Client: Which surface of the target, a cupin domain-containing protein from the Terrabacteria group, does this nanobody cover?

Consultant: A patch of strands and adjoining loops, with aromatic, polar and charged side chains. Every structure and outcome here is computed, with no experiment behind it.

Client: Here is the target: MMFKKIIIPKEELQFRQDGFDNKYLINEGSRAIGLFAISKNQEIPAQISAQDVCFFIIEGNIEVMLDDKNFNMKEGELLLIPKQTAYTVKMIEDTKFLTVRM

And the starting nanobody: QVQLVESGGGLVQPGGRLRLSCAASGFIFSMATMQWYRQSPGTERELVAAINAARDTTDYGDSVKGRFTISRDNAKTTVYLEMNSLKPEDTATYYCSADVITPQYWGRGTQVTVSS

Predicted starting complex, target first:
């Protein structure tokens, strides 16, 4: 377990040859904190979460589309998406990001 | 439509073996972390095992470590749980779960009963 230790999120994952890597720091079903490293031009098709979700950009750049709006997100930026909201994500650059579901 | 269908549960004696399977469809399997959870009546659902999309990172609950093995076949979009040295305390409903970036999906579960 990673409790009671300082974590440097960008050091927990590397970009992989197949373009996708992930690690969960906490996964308790409806509550989770995840780290992702996803290569440029990968797209995540529309998803709907039963929980509120958060995207926080550690490094890189993504585009999140929801409710016909585009959110361009860069390092240090955070977006909250309410439960039951459909969204898609596109990697504009190789990106490391953190998610929370709560 | 996301579907996770567990099979392979049943009644087994202490010390026995079972292999659970979970057939998955309706999402990009290669982007999912696949998991097994279990729940006994009156308890909270607990993580049994997890395997990342790349198949190079696995995690196990302390009570099953060394006895259970999670694996996945991406071509068949199926995740497995090999259960060895089963004990009465392993009796539970076992659920397949998929984490696809942010949402989590659940199967309906398969019953495992370890009893003499």
């Amino acid at each position: 377990m990673m409790f009671k230790k300082i974590i440097i999120p960008k050091e927990e994952l590397q970009f992989r040859q197949d373009g996708f890597d992930n690690k969960y720091l906490i996964n308790e079903g409806s509550r989770a904190i995840g780290l992702f490293a996803i290569s440029k031009n990968q797209e995540i098709p529309a998803q709907i979460s039963a929980q509120d979700v958060c995207f926080f950009i550690i490094e890189g750049n993504i585009e999140v589309m929801l409710d016909d709006k585009n959110f361009n997100m860069k390092e240090g930026e955070l977006l909250l998406i309410p439960k039951q909201t459909a969204y898609t994500v596109k990697m504009i650059e190789d990106t490391k990001f953190l998610t929370v579901r709560m | 439509q996301v579907q996770l269908v567990e099979s392979g549960g049943g009644l087994v004696q202490p010390g026995g073996r079972l292999r659970l399977s979970c057939a998955a469809s309706g999402f990009i399997f290669s982007m999912a972390t696949m998991q097994w959870y279990r729940q006994s009546p009156g308890t909270e659902r607990e993580l049994v095992a997890a395997i990342n999309a790349a198949r190079d990172t696995t995690d196990y609950g302390d009570s099953v470590k060394g006895r259970f093995t999670i694996s996945r076949d991406n071509a068949k979009t199926t995740v497995y749980l090999e259960m060895n040295s089963l004990k009465p305390e392993d009796t539970a409903t076992y659920y397949c779960s998929a984490d696809v970036i942010t949402p989590q999906y659940w199967g309906r579960g398969t019953q495992v009963t370890v009893s003499s």

Numbering runs sequentially along each chain, without an antibody scheme, and the baseline is the best design so far. Does Ile101Arg in CDR3 gain or lose affinity?

Consultant: It loses predicted affinity. The isoleucine nestles among the target's Phe20, Phe36, Ile44 and Phe97. The arginine variant has no reliable pose, probably because a long, charged side chain suits that greasy pocket poorly.

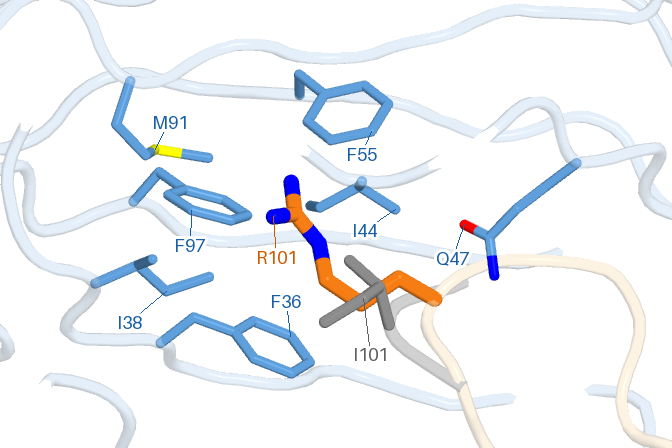
Ile101Arg overlaid on the baseline pose near target Phe36, Ile44 and Phe97, with the old side chain gray, the new one orange and target residues blue. These views use one predicted model apiece and draw its polar contacts as dashes; the text follows the consensus of the predictions, so the two can differ.

Client: Is Gln104Asp in CDR3 better, worse or a tie?

Consultant: Worse, as modelled. The glutamine touches target Gly29 and hydrogen-bonds to target Arg101. Aspartate might seem a natural partner for arginine, but this variant cannot be placed with confidence, so the cause is unclear.

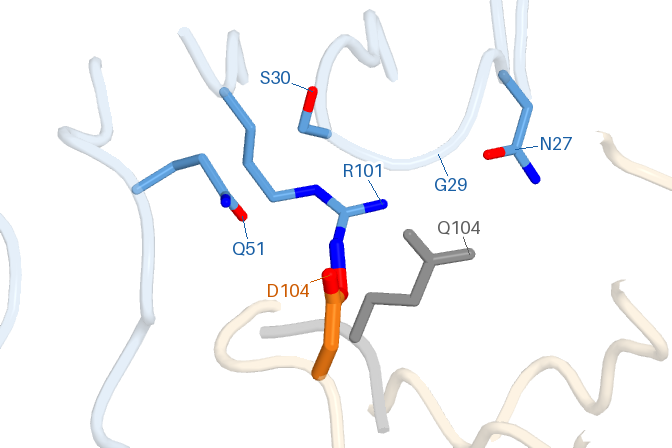
Gln104Asp beside target Gly29 and Arg101.

Client: Tighter or looser binding after Asp99Gln, also in CDR3?

Consultant: Looser, by prediction. The aspartate lies against target Tyr24, hydrogen-bonds to target Asn27 and forms a salt bridge with target Arg101. Glutamine adds length and removes the charge, and its uncertain pose cannot tell us which matters.

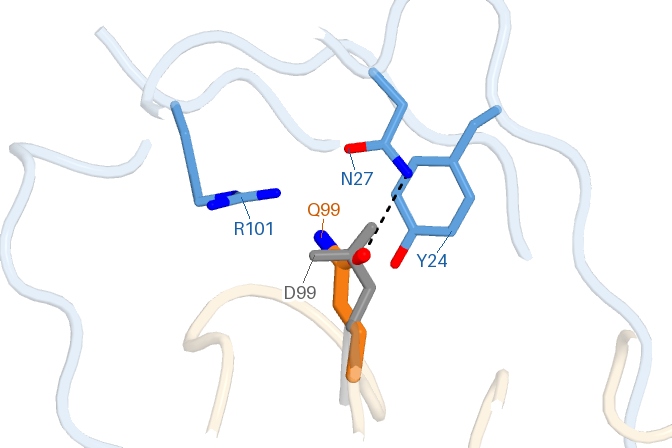
Asp99Gln with target Tyr24, Asn27 and Arg101.

Client: True or false: Ile101Leu changes binding very little.

Consultant: True, in the model. Leucine stays in the target's pocket, trading Phe20 for Phe55 and Val89. Binder Pro103 picks up target Ile48, while binder Val100 loses its backbone hydrogen bond to target Gln47. The exchanges seem to balance, and the baseline keeps isoleucine.

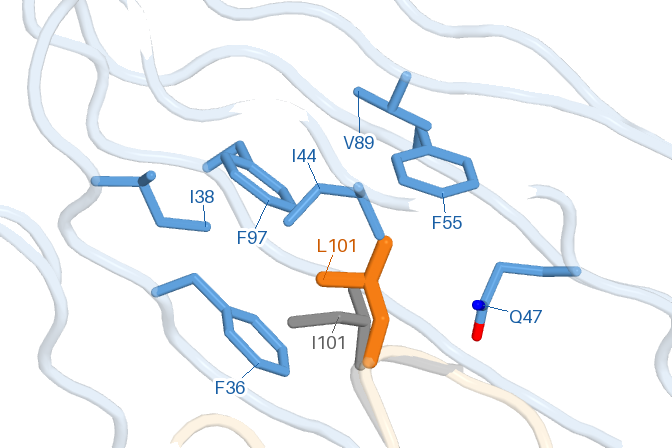
Ile101Leu among target Phe36, Ile44, Phe55, Val89 and Phe97.

Client: Does Thr33Asp in CDR1 count as a gain of binding?

Consultant: Yes, a large predicted gain. Like threonine, aspartate hydrogen-bonds to target Asn22 and rests on target Tyr24. The new contacts are in CDR2: binder Asn52 and the backbone of binder Ala54 now bond to Asn22 too, and Ala54 meets target Phe20. The swap may organize a polar network around Asn22. This becomes the baseline.

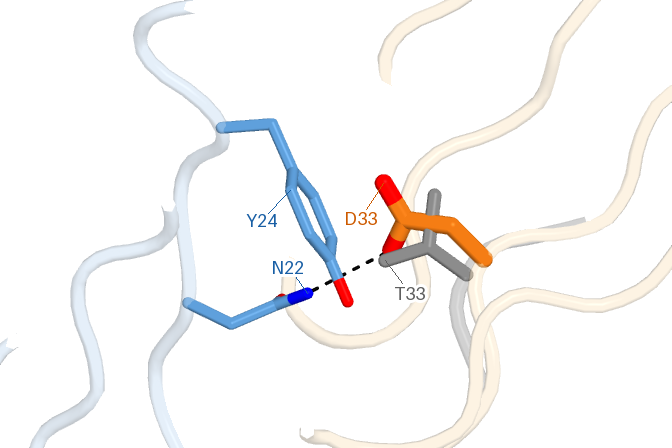
Thr33Asp with target Asn22 and Tyr24.

Client: How does Asp99Phe affect affinity?

Consultant: Computed affinity decreases. The ring touches the target's Tyr24, Asn27 and Arg101 but supplies neither the hydrogen bond nor the salt bridge. Binder Ile101 and Gln104 also lose target Phe97 and Gly29 respectively, suggesting that bulk disturbs the loop.

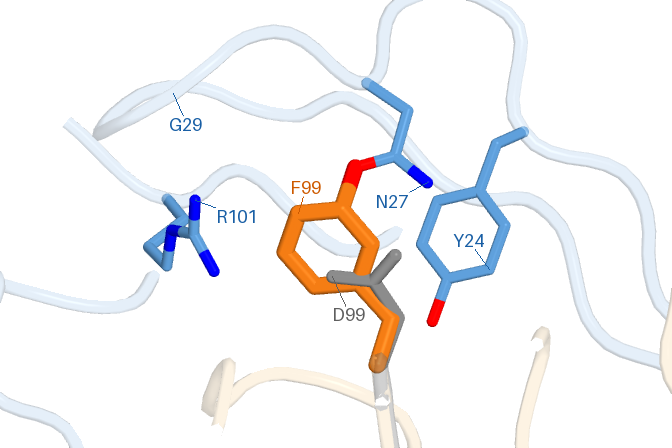
Asp99Phe against target Tyr24, Asn27 and Arg101.

Client: Does Asp99Trp gain or lose affinity?

Consultant: It is predicted to lose a great deal. No dependable pose replaces the aspartate's polar contacts. Tryptophan is plausibly too large for this spot.

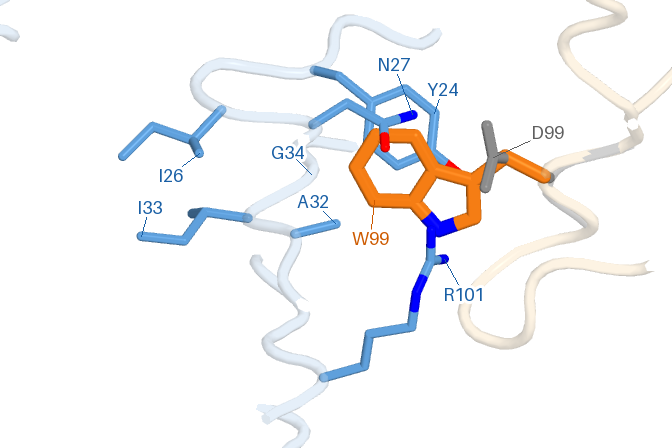
Asp99Trp overlaid on the baseline pose near target Tyr24, Asn27 and Arg101.

Client: Better, worse or a tie for Asp99Glu?

Consultant: Far worse in the prediction, with no trustworthy pose. Glutamate keeps the charge and adds just one methylene, so a negative charge near target Arg101 is apparently not enough. Reach seems to matter.

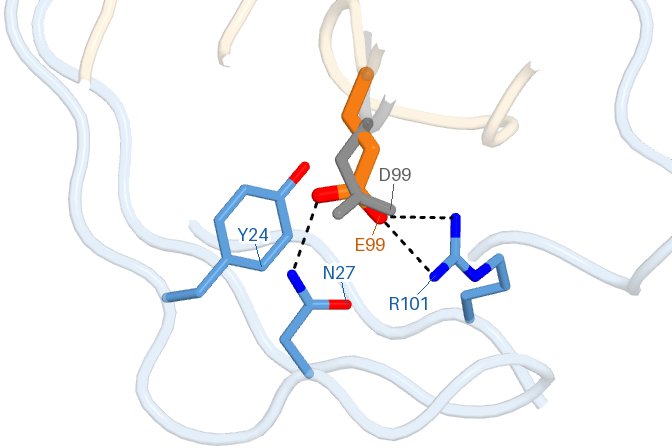
Asp99Glu beside target Tyr24, Asn27 and Arg101.

Client: Tighter or looser with Met31Gly in CDR1 plus Val100Leu in CDR3?

Consultant: Much looser, as computed. In the baseline, the methionine leans on target Phe20 and the valine's backbone bonds to target Gln47. The variant's placement is uncertain, and this pair alone cannot apportion the blame.

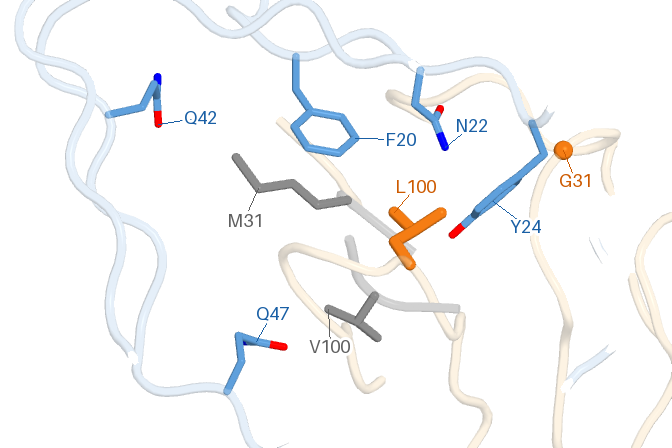
Met31Gly and Val100Leu with target Phe20, Tyr24 and Gln47.

Client: True or false: Ala54Gly in CDR2 together with Asp99Thr makes little difference.

Consultant: False; predicted binding deteriorates. Glycine keeps the backbone bonds to target Arg16 and Asn22 but loses alanine's contact with target Phe20 and Asp21. Threonine still bonds to target Asn27 but gives up the salt bridge, while binder Gln104 gains a hydrogen bond to target Arg101. Either swap could be responsible.

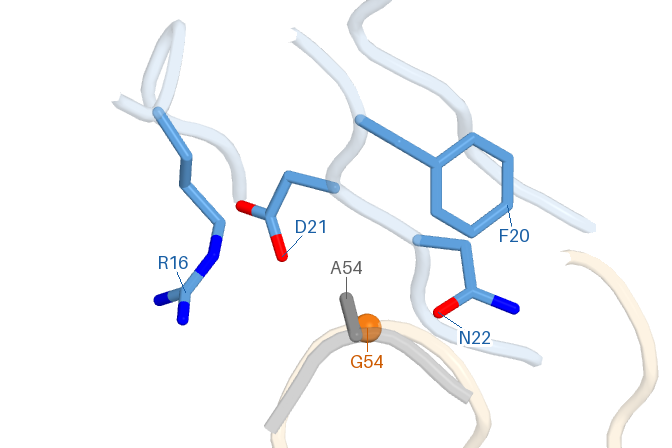
Ala54Gly near target Arg16, Phe20, Asp21 and Asn22.

Client: Is Gln104Ile a gain-of-binding variant?

Consultant: No, it loses modelled binding heavily. The baseline glutamine just rests against target Gly29, which hardly explains so large a drop, and the variant has no clear pose. A branched hydrophobic group may suit this polar edge badly.

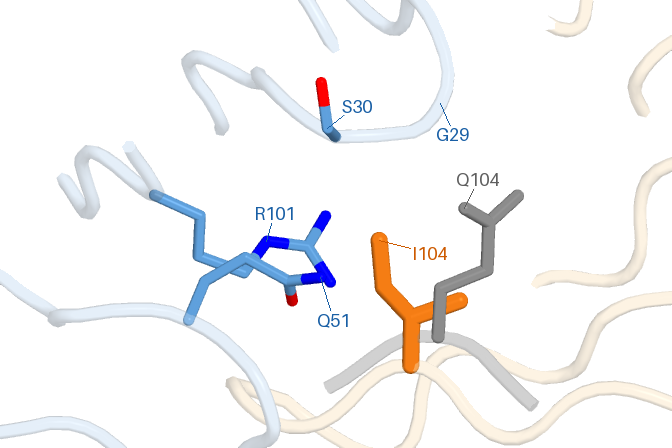
Gln104Ile beside target Gly29, Ser30, Gln51 and Arg101.

Client: What does Arg55Trp in CDR2 do to affinity?

Consultant: Expected affinity decreases. The arginine forms a salt bridge with target Asp21, though it sits near the like charge of target Arg16. Tryptophan contacts both, adds target Gln14 and hydrogen-bonds to Asp21. The charge pair appears to be worth more than that packing.

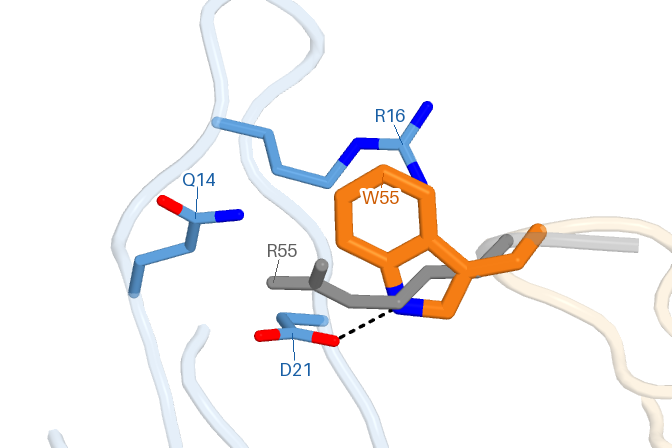
Arg55Trp with target Gln14, Arg16 and Asp21.

Client: Does Thr102His in CDR3 gain or lose affinity?

Consultant: It loses predicted affinity sharply. Threonine hydrogen-bonds to the target's Gln47 and Tyr87 and fits against its Val53, Phe55 and Thr99. Histidine yields no convincing pose, perhaps because its ring overfills that space.

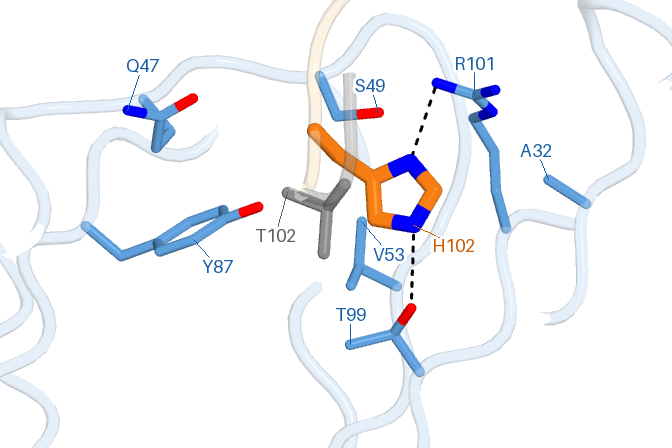
Thr102His among target Gln47, Val53, Tyr87 and Thr99.

Client: How would you tag Ser30Arg in CDR1 with Pro103Val in CDR3: better, worse or tie?

Consultant: Better, by prediction. Serine only grazes target Phe20, whereas arginine reaches a hydrogen bond with target Gln42. Valine keeps proline's contacts with target Gln47 and Ser49 and adds Ile48 between them, though binder Thr102 loses its backbone bond to target Arg101. Neither swap can claim the credit alone, and both enter the baseline.

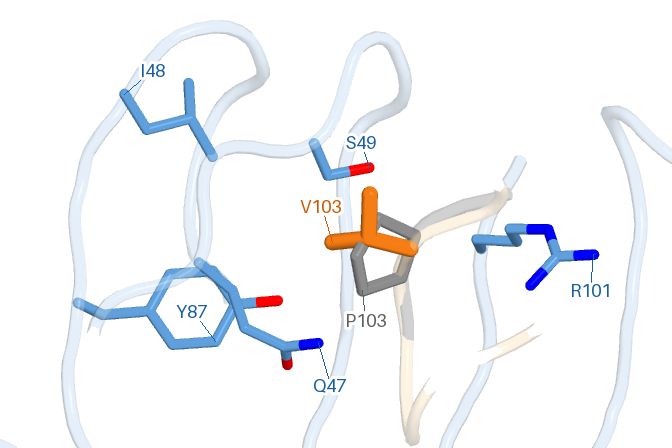
Pro103Val along target Gln47, Ile48 and Ser49.

Client: Tighter or looser after Asp99Thr by itself?

Consultant: Neither, really, in the model. Threonine merely brushes target Tyr24 and Arg101, without aspartate's hydrogen bond or salt bridge. Those bonds thus look dispensable in this baseline, and since the longer replacements all fare worse, compactness may matter more than charge. Aspartate stays.

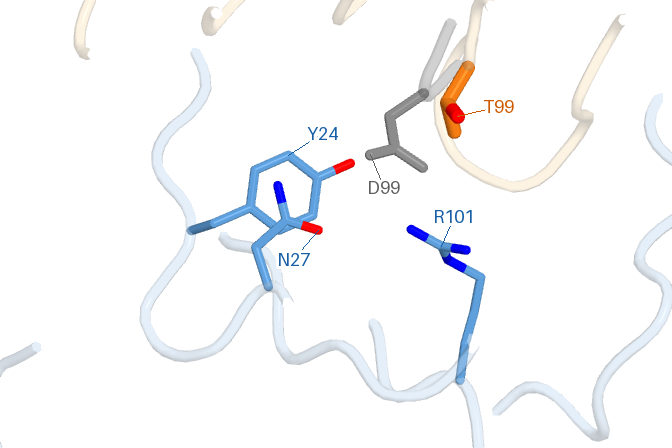
Asp99Thr near target Tyr24, Asn27 and Arg101.

Client: True or false: Ile101Thr leaves binding about the same.

Consultant: False; computed binding weakens. Threonine retains target Phe36 and Ile44 and adds a hydrogen bond to target Gln47, but no longer reaches target Phe20 or Phe97. Given the leucine and arginine variants, the pocket seems to prefer a sizeable hydrophobic occupant.

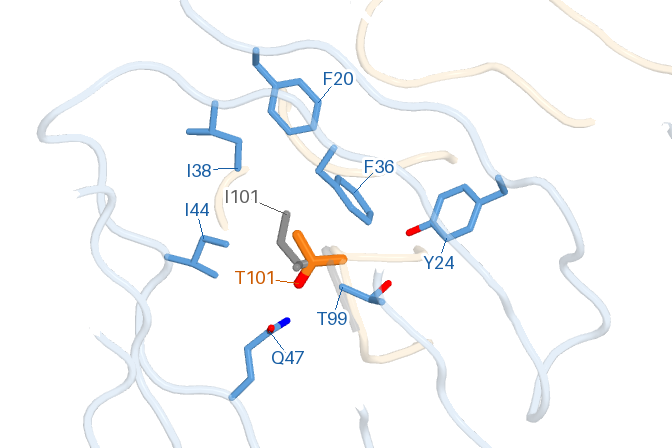
Ile101Thr with target Phe20, Phe36, Ile44 and Gln47.

Client: Should Asn52Ala in CDR2 be considered a gain?

Consultant: No, it loses predicted binding. Asparagine hydrogen-bonds to both the backbone and side chain of target Asn22, while alanine makes no lasting contact. Binder Ala54 also lets go of target Arg16 and Phe20, so those bonds probably help seat the loop.

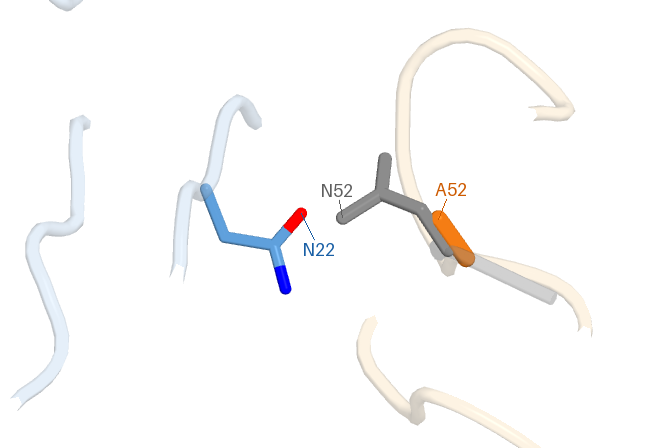
Asn52Ala beside target Asn22.

Client: What is the effect of Met31Gly alone?

Consultant: Modelled affinity falls steeply. Glycine scarcely touches target Phe20, where methionine sits in the baseline. Binder Ile28 shifts from target Pro45 to Phe20, and binder Asn52 loses both bonds to target Asn22. Lost packing and added flexibility may unsettle CDR1 and CDR2 together.

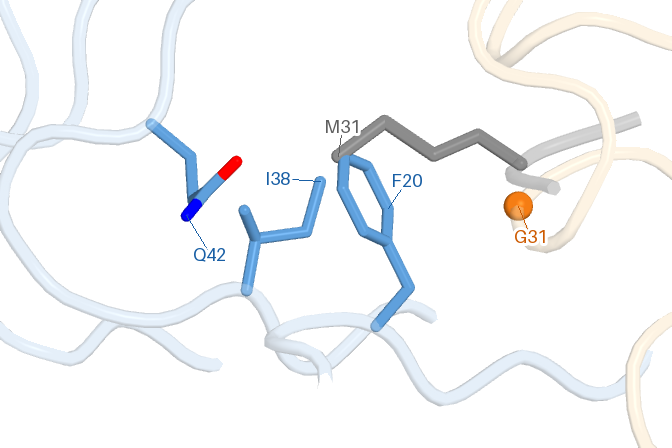
Met31Gly near target Phe20, Ile38 and Gln42.

Client: Does Thr102Asn gain or lose affinity?

Consultant: It gains predicted affinity. Threonine's bonds to target Gln47 and Tyr87 give way to bonds with target Thr99 and Arg101, involving both side chains and backbone. The residue also makes a backbone bond to target Tyr24, as binder Ile101 loses its own, and binder Tyr105 now bonds to target Gln47. An amide both donates and accepts hydrogen bonds, which may suit these strands. The swap is kept.

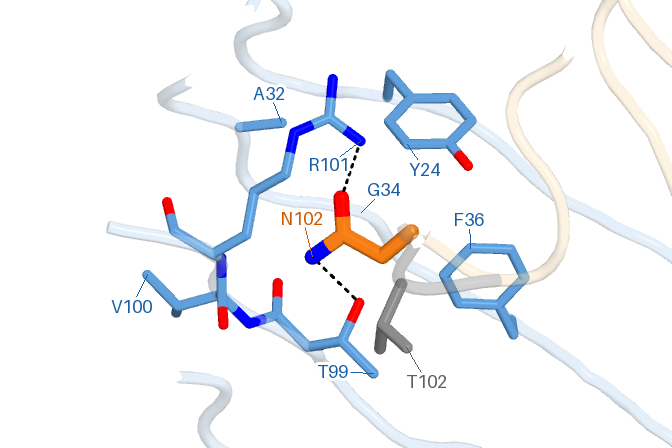
Thr102Asn with target Tyr24, Phe36, Thr99 and Arg101.

Client: Which design comes out best overall?

Consultant: The one carrying Ser30Arg, Thr33Asp, Thr102Asn and Pro103Val. It is predicted to bind far better than the start, with a confidently modelled interface.

Its sequence is: QVQLVESGGGLVQPGGRLRLSCAASGFIFRMADMQWYRQSPGTERELVAAINAARDTTDYGDSVKGRFTISRDNAKTTVYLEMNSLKPEDTATYYCSADVINVQYWGRGTQVTVSS

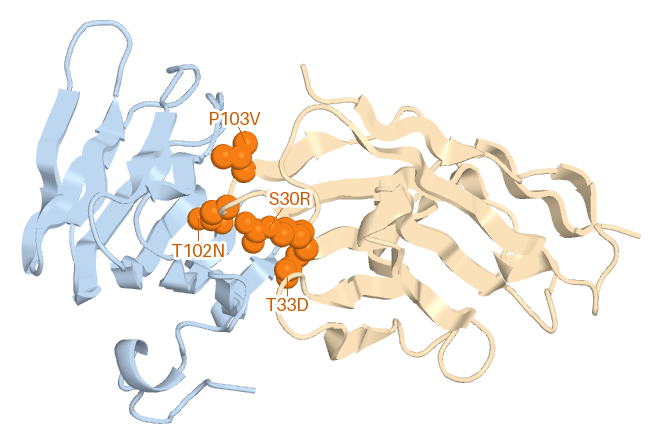
The final complex, with the target pale blue, the binder pale orange and the side chains changed by Ser30Arg, Thr33Asp, Thr102Asn and Pro103Val as orange spheres.

Client: So what does this target want from a binder?

Consultant: The predictions favor hydrophobic anchors flanked by well-fitted polar groups. The binder's position 101 does best with isoleucine or leucine in the target's aromatic pocket, and its Met31 covers target Phe20. Binder Asp33, Asn52 and the Ala54 backbone surround target Asn22 with hydrogen bonds, while binder Arg55 pairs with target Asp21.

Elsewhere on the binder, they favor a short residue at 99, aspartate or possibly threonine, with asparagine at 102 and glutamine at 104. Arg30 and Val103 are supported only as a pair. They disfavor long or bulky side chains at 99, arginine or threonine at 101, histidine at 102, aspartate or isoleucine at 104, tryptophan at 55, and cutting back the side chains at 31 or 52.